Mutating a minibinder against ferrous iron transport protein A

The target was ferrous iron transport protein A from Rhodobacterales: MSQFRLTQSAGSTASDGHCPLAKAQVGTRYFIHSLGDNFENRLELMAAGLAPDQEIDVLSVCQRRHCVVACGPIRAAIGADLAHCVTLRACDVRGEASS

The starting design was a 94-residue minibinder: SKSKLKKVEILAGIYSKEEIAKIIIDAIKQGKFVKIIALKKNIVKIIFDSKGNEIAEVKLKNGETAEDLFDFIIKLIEKLKVDGKFILVPNKLN

The site combined the target's strands around Cys62 to Val68 and Ile74 to Gly79 with its helices around Asn41 to Ala48 and Ala80 to Leu82. Every structure and every effect on binding here was computed, not measured. At the start, the binder's fourth strand paired with the target's backbone, Phe86 to target Gly79 and Leu88 to target Ala77. Its second helix lay against the target's strands, and its first strand faced target Glu44. Each design was made by mutating the current lead, the best binder so far.

The binder bearing Leu88Trp was predicted to stick to the target worse than the starting design. Leucine had rested against target Ala77, and with tryptophan the binder could not be placed reliably. The larger ring probably did not fit beside the paired strands.

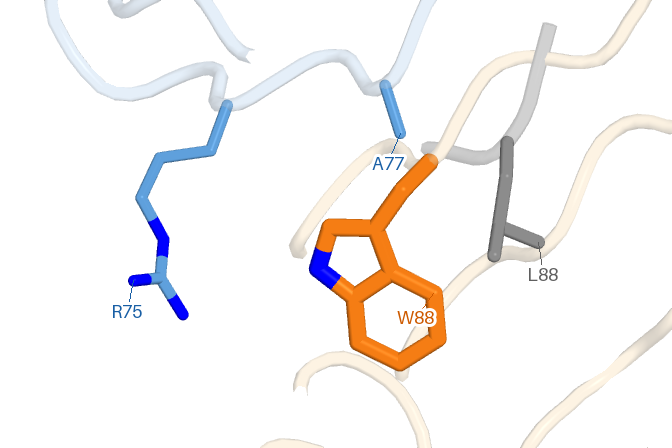
Leu88Trp beside target Arg75 and Ala77, with the old side chain gray, the new one orange and target residues blue. The close-ups each come from a single predicted structure, whose polar contacts are dashed; the text counts only contacts that most of the models share.

With Glu78Gln/Phe86Glu, the modelled association seemed to deteriorate. The binder's helical Glu78 had touched target Cys62 and His66, while Phe86 covered target His66 and Ala77 to Gly79. No dependable arrangement emerged. Burying a charge in place of the ring was a plausible cost, though the mutations were not separated.

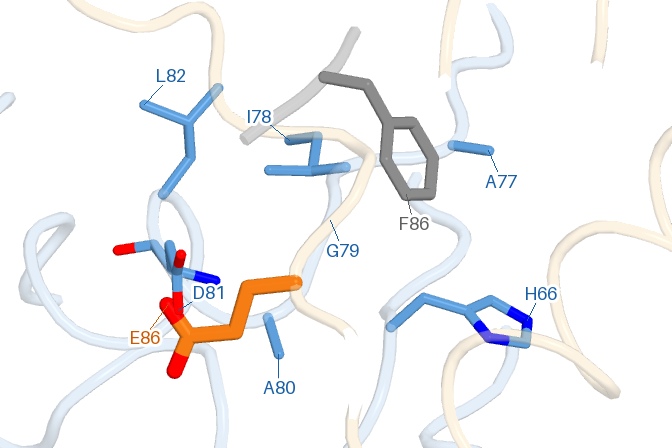
Phe86Glu, laid onto the earlier pose, near target His66 and Ala77 to Leu82.

The next change was Lys85Ala, and the predicted hold on the target was looser. This loop lysine had hydrogen-bonded to target Asn41 and leaned on target Leu82. Alanine has neither the amine nor the reach, which may explain why the binder's position became uncertain.

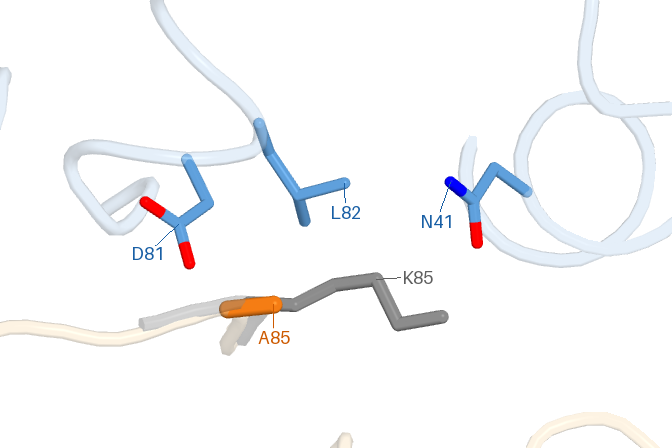
Lys85Ala with target Asn41, Asp81 and Leu82.

Carrying Lys35Arg/Phe86Arg, the binder was severely impaired in computed binding. Lys35, on its first strand, had formed a salt bridge with target Glu44, and the new complex was too uncertain to interpret. Arginine preserved that charge but replaced a hydrophobic ring at 86, making the latter the likelier, though unproven, culprit.

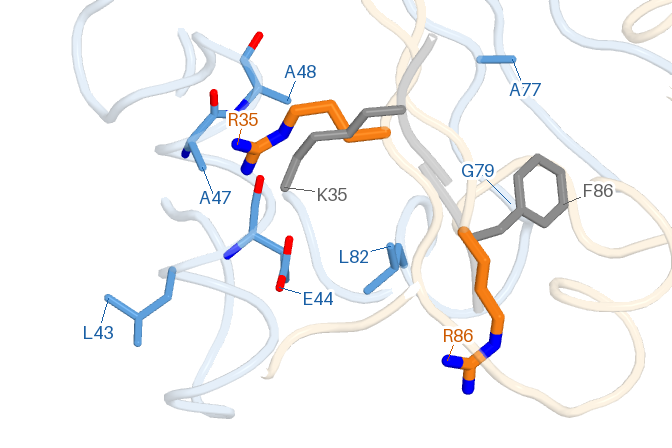
Lys35Arg/Phe86Arg, laid onto the earlier pose, near target Glu44, Ala77 and Gly79.

Glu78Arg/Phe86Leu lowered predicted binding, again leaving no trustworthy placement. Leucine kept position 86 hydrophobic but lacked the broad aromatic face, and arginine reversed a charge beside target His66. Either could have mattered.

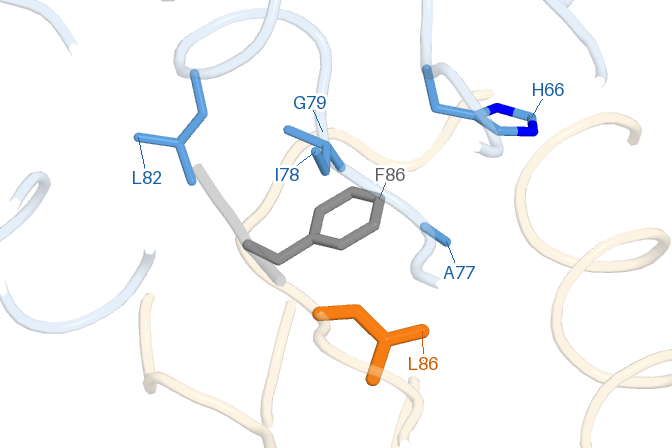
Phe86Leu, laid onto the earlier pose, near target His66 and Ala77 to Gly79.

The binder bearing Lys35Leu/Asp83Ser was expected to stick better, and became the current lead. Position 35 traded its salt bridge for nonpolar contact with target Ala47 and Ala48, while loop residue 83 went from grazing target Arg65 to grazing target Asp81. Binder Pro90 also reached target Arg75, and binder Phe70 left target Ala77. Neither mutation could be credited alone.

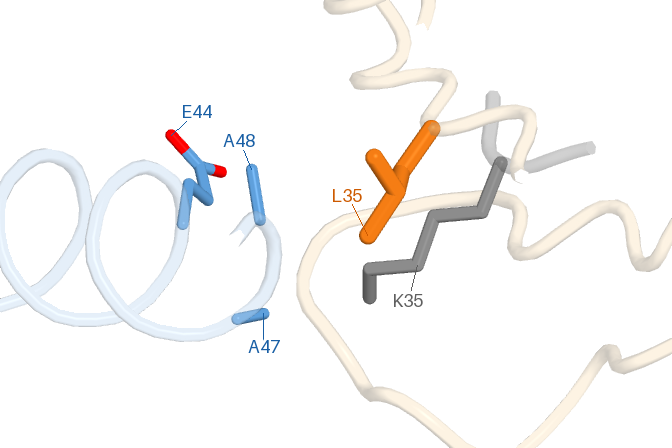
Lys35Leu with target Glu44, Ala47 and Ala48.

With Pro90Phe, the modelled association seemed to deteriorate sharply. The proline, on the binder's fourth strand, had sat against target Arg75. Phenylalanine gave no convincing complex, perhaps for lack of room.

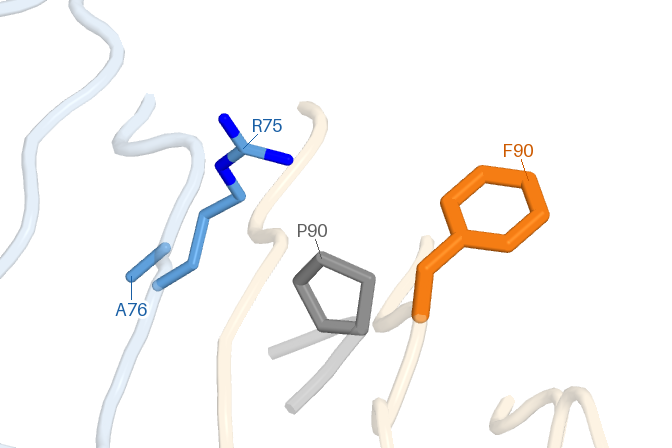
Pro90Phe, laid onto the earlier pose, near target Arg75 and Ala76.

The next change was Pro90Ala, and the predicted hold was far tighter, so it was carried forward. Ala90 made a backbone hydrogen bond with target Arg75. Alanine has the amide hydrogen that proline lacks, without phenylalanine's bulk, which probably let the strand pairing extend. On the binder's helix, Phe70 now met target Arg75, Asp71 formed a salt bridge with it, and Ile77 reached target His66. Meanwhile binder Leu35, Phe86 and Ile87 lost their packing with target Ala47, His66 and Ala48, respectively.

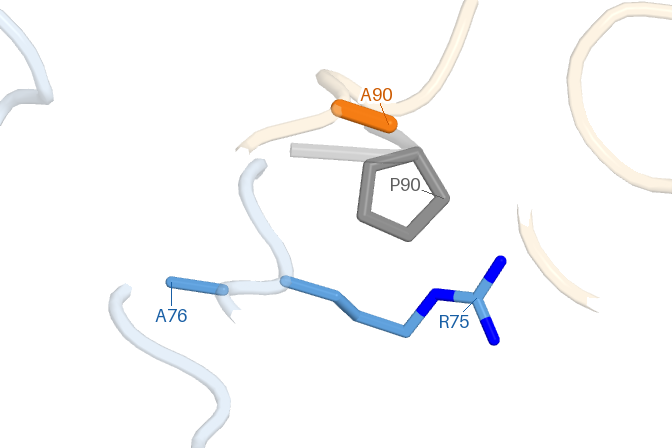
Pro90Ala with target Arg75 and Ala76.

Carrying Leu35Lys, the binder improved in computed binding and became the current lead. Leucine had by now only brushed target Ala47. The restored lysine hydrogen-bonded to that residue's backbone instead of resuming its original salt bridge, suggesting that a side chain's role depended on the surrounding interface.

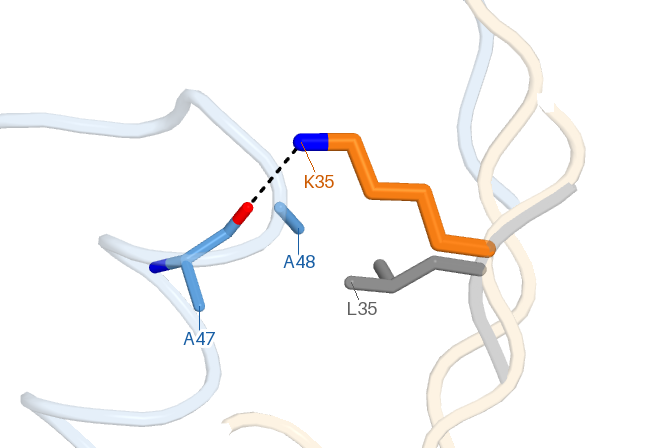
Leu35Lys with target Ala47 and Ala48.

Ser50Asn lowered predicted binding. The loop serine had nestled against target Glu44, whereas asparagine only skimmed target Glu44 and Ala47, and binder Lys35 lost its hydrogen bond. The larger side chain may have disturbed this corner.

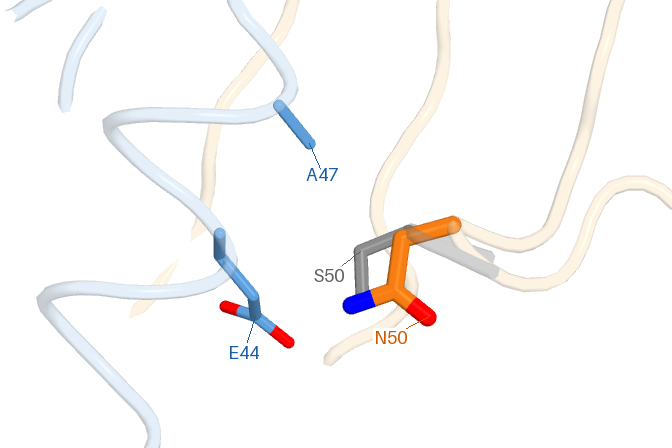
Ser50Asn with target Glu44 and Ala47.

The binder bearing Ser83Glu was expected to stick worse than the current lead. Both serine and glutamate lay against target Arg65, and the opposite charges yielded no salt bridge. The contacts did not explain the decline.

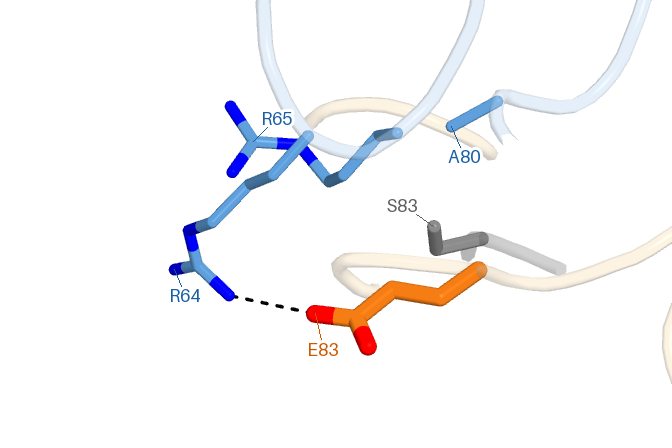
Ser83Glu with target Arg64, Arg65 and Ala80.

With Lys79Glu, the modelled association seemed to hold. Neither side chain at this helical position kept any steady contact with the target, which probably made the charge reversal harmless. The current lead retained lysine.

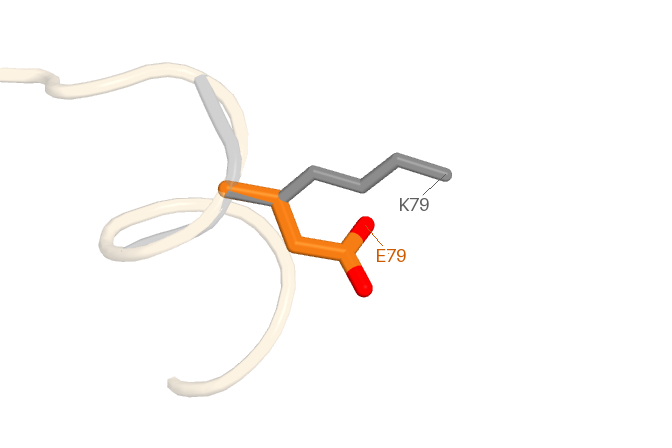
Lys79Glu, with no target residue close enough to draw.

The next change was Asp71Met/Val82Gly, and the predicted hold was far looser. Methionine gave up the salt bridge to target Arg75, and glycine lost valine's faint contact with target Arg65 and His66. Binder Phe70 left target Ala76, and binder Lys81 and Ser83 left target Arg65. Binder Glu67 took over the salt bridge and Glu78 gained a backbone hydrogen bond with target Arg65, apparently without compensating. The lost charge, a floppier loop or both could have been responsible.

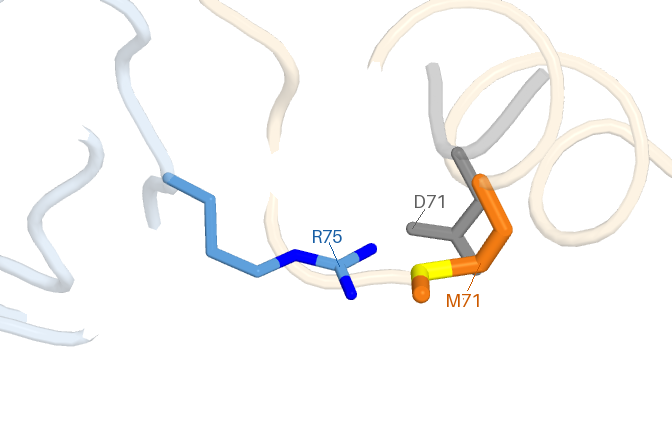
Asp71Met with target Arg75.

Carrying Leu88Gln, the binder was greatly impaired in computed binding. The backbone hydrogen bond to target Ala77 survived, but the side-chain packing did not. Together with the tryptophan result, this suggested a need for a hydrophobic residue of moderate size.

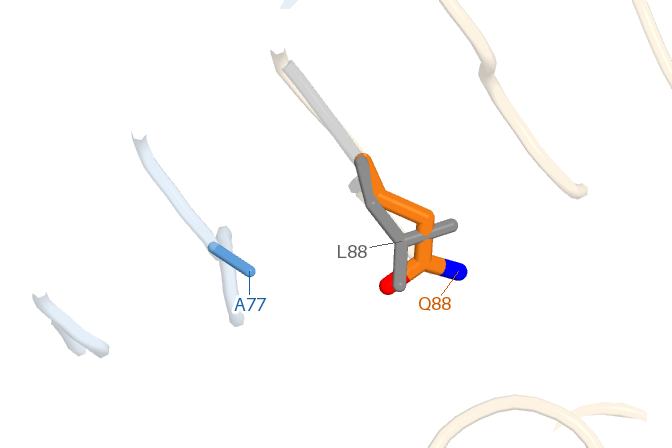
Leu88Gln with target Ala77.

Ile74Val kept predicted binding about steady and was not adopted. The binder's helical isoleucine had pressed on target Val68, while the shorter valine lightly touched target His66, Val68 and Ala77. The extra carbon seemed to matter little.

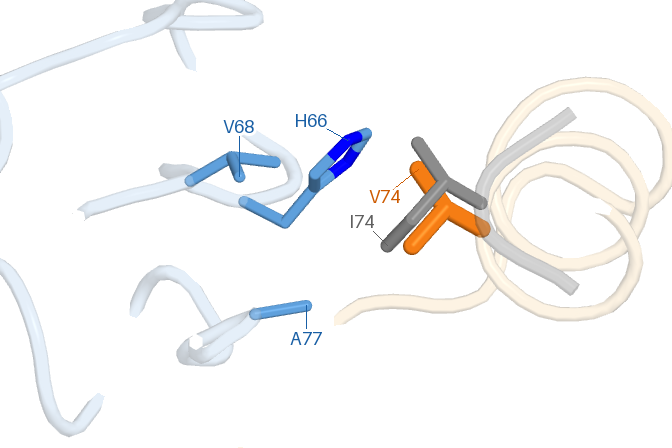
Binder Ile74Val with target His66, Val68 and Ala77.

The binder bearing Asn91Trp was predicted to stick worse than the current lead. Asparagine, on the fourth strand, had contacted target Ile74, and tryptophan added target Pro73. But binder Phe33 came away from target Ala47 and Ala48, and binder Leu88 from target Ala77, as though accommodating the ring had shifted the interface.

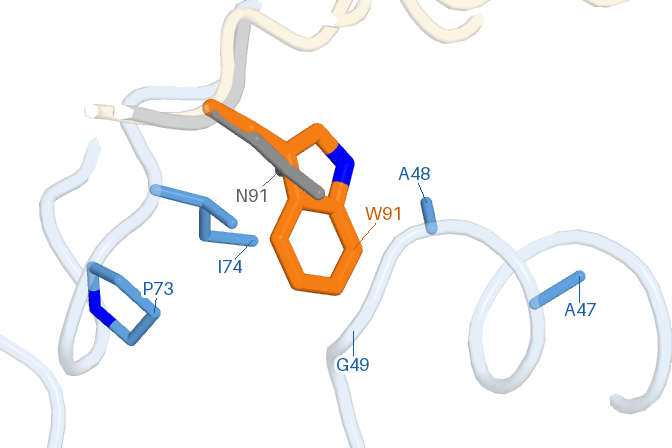
Asn91Trp with target Ala47, Ala48, Pro73 and Ile74.

With Asn91His, the modelled association seemed to hold, and the current lead stayed. Histidine also added target Pro73 and cost binder Leu88 its packing, but spared the contacts of binder Phe33, which may explain the difference from tryptophan. Losing the Leu88 packing was therefore not always costly, so glutamine's polarity may have mattered there too.

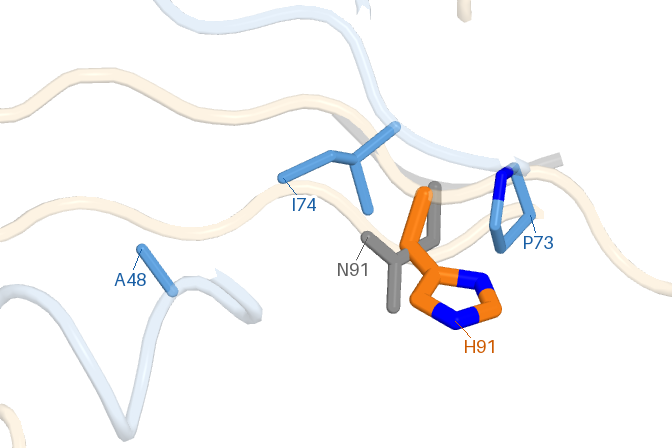
Asn91His with target Ala48, Pro73 and Ile74.

The best design overall, predicted to bind far better than the start, carried Asp83Ser/Pro90Ala, with position 35 back at lysine: SKSKLKKVEILAGIYSKEEIAKIIIDAIKQGKFVKIIALKKNIVKIIFDSKGNEIAEVKLKNGETAEDLFDFIIKLIEKLKVSGKFILVANKLN

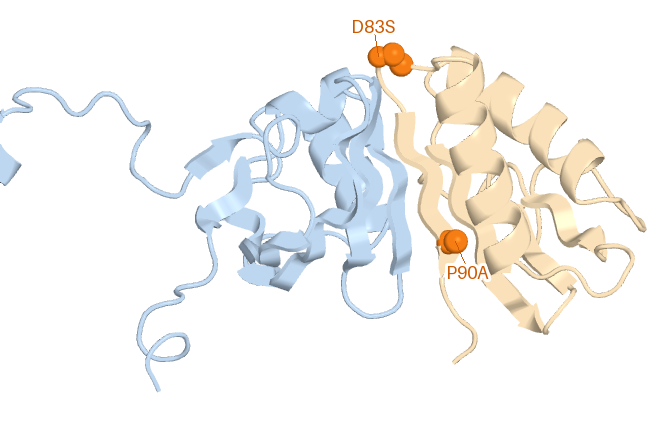
The final complex, with the target pale blue, the binder pale orange and the side chains of Asp83Ser/Pro90Ala as orange spheres.

For this target, the predictions favored a binder strand paired along target Arg75 to Gly79. On the binder, that meant a small residue with a free backbone amide at 90, a medium hydrophobic one at 88 and probably an aromatic ring at 86, although Phe86 was never mutated alone. Around that strand, they favored lysines at 35 and 85, small serines at 50 and 83 and, less certainly, an acid at 71 facing target Arg75. Binder positions 74 and 79 tolerated the changes tried, and 91 accepted histidine. The things to avoid were proline or bulk at 90, tryptophan at 88 or 91, a polar side chain at 88 and probably charge at 86.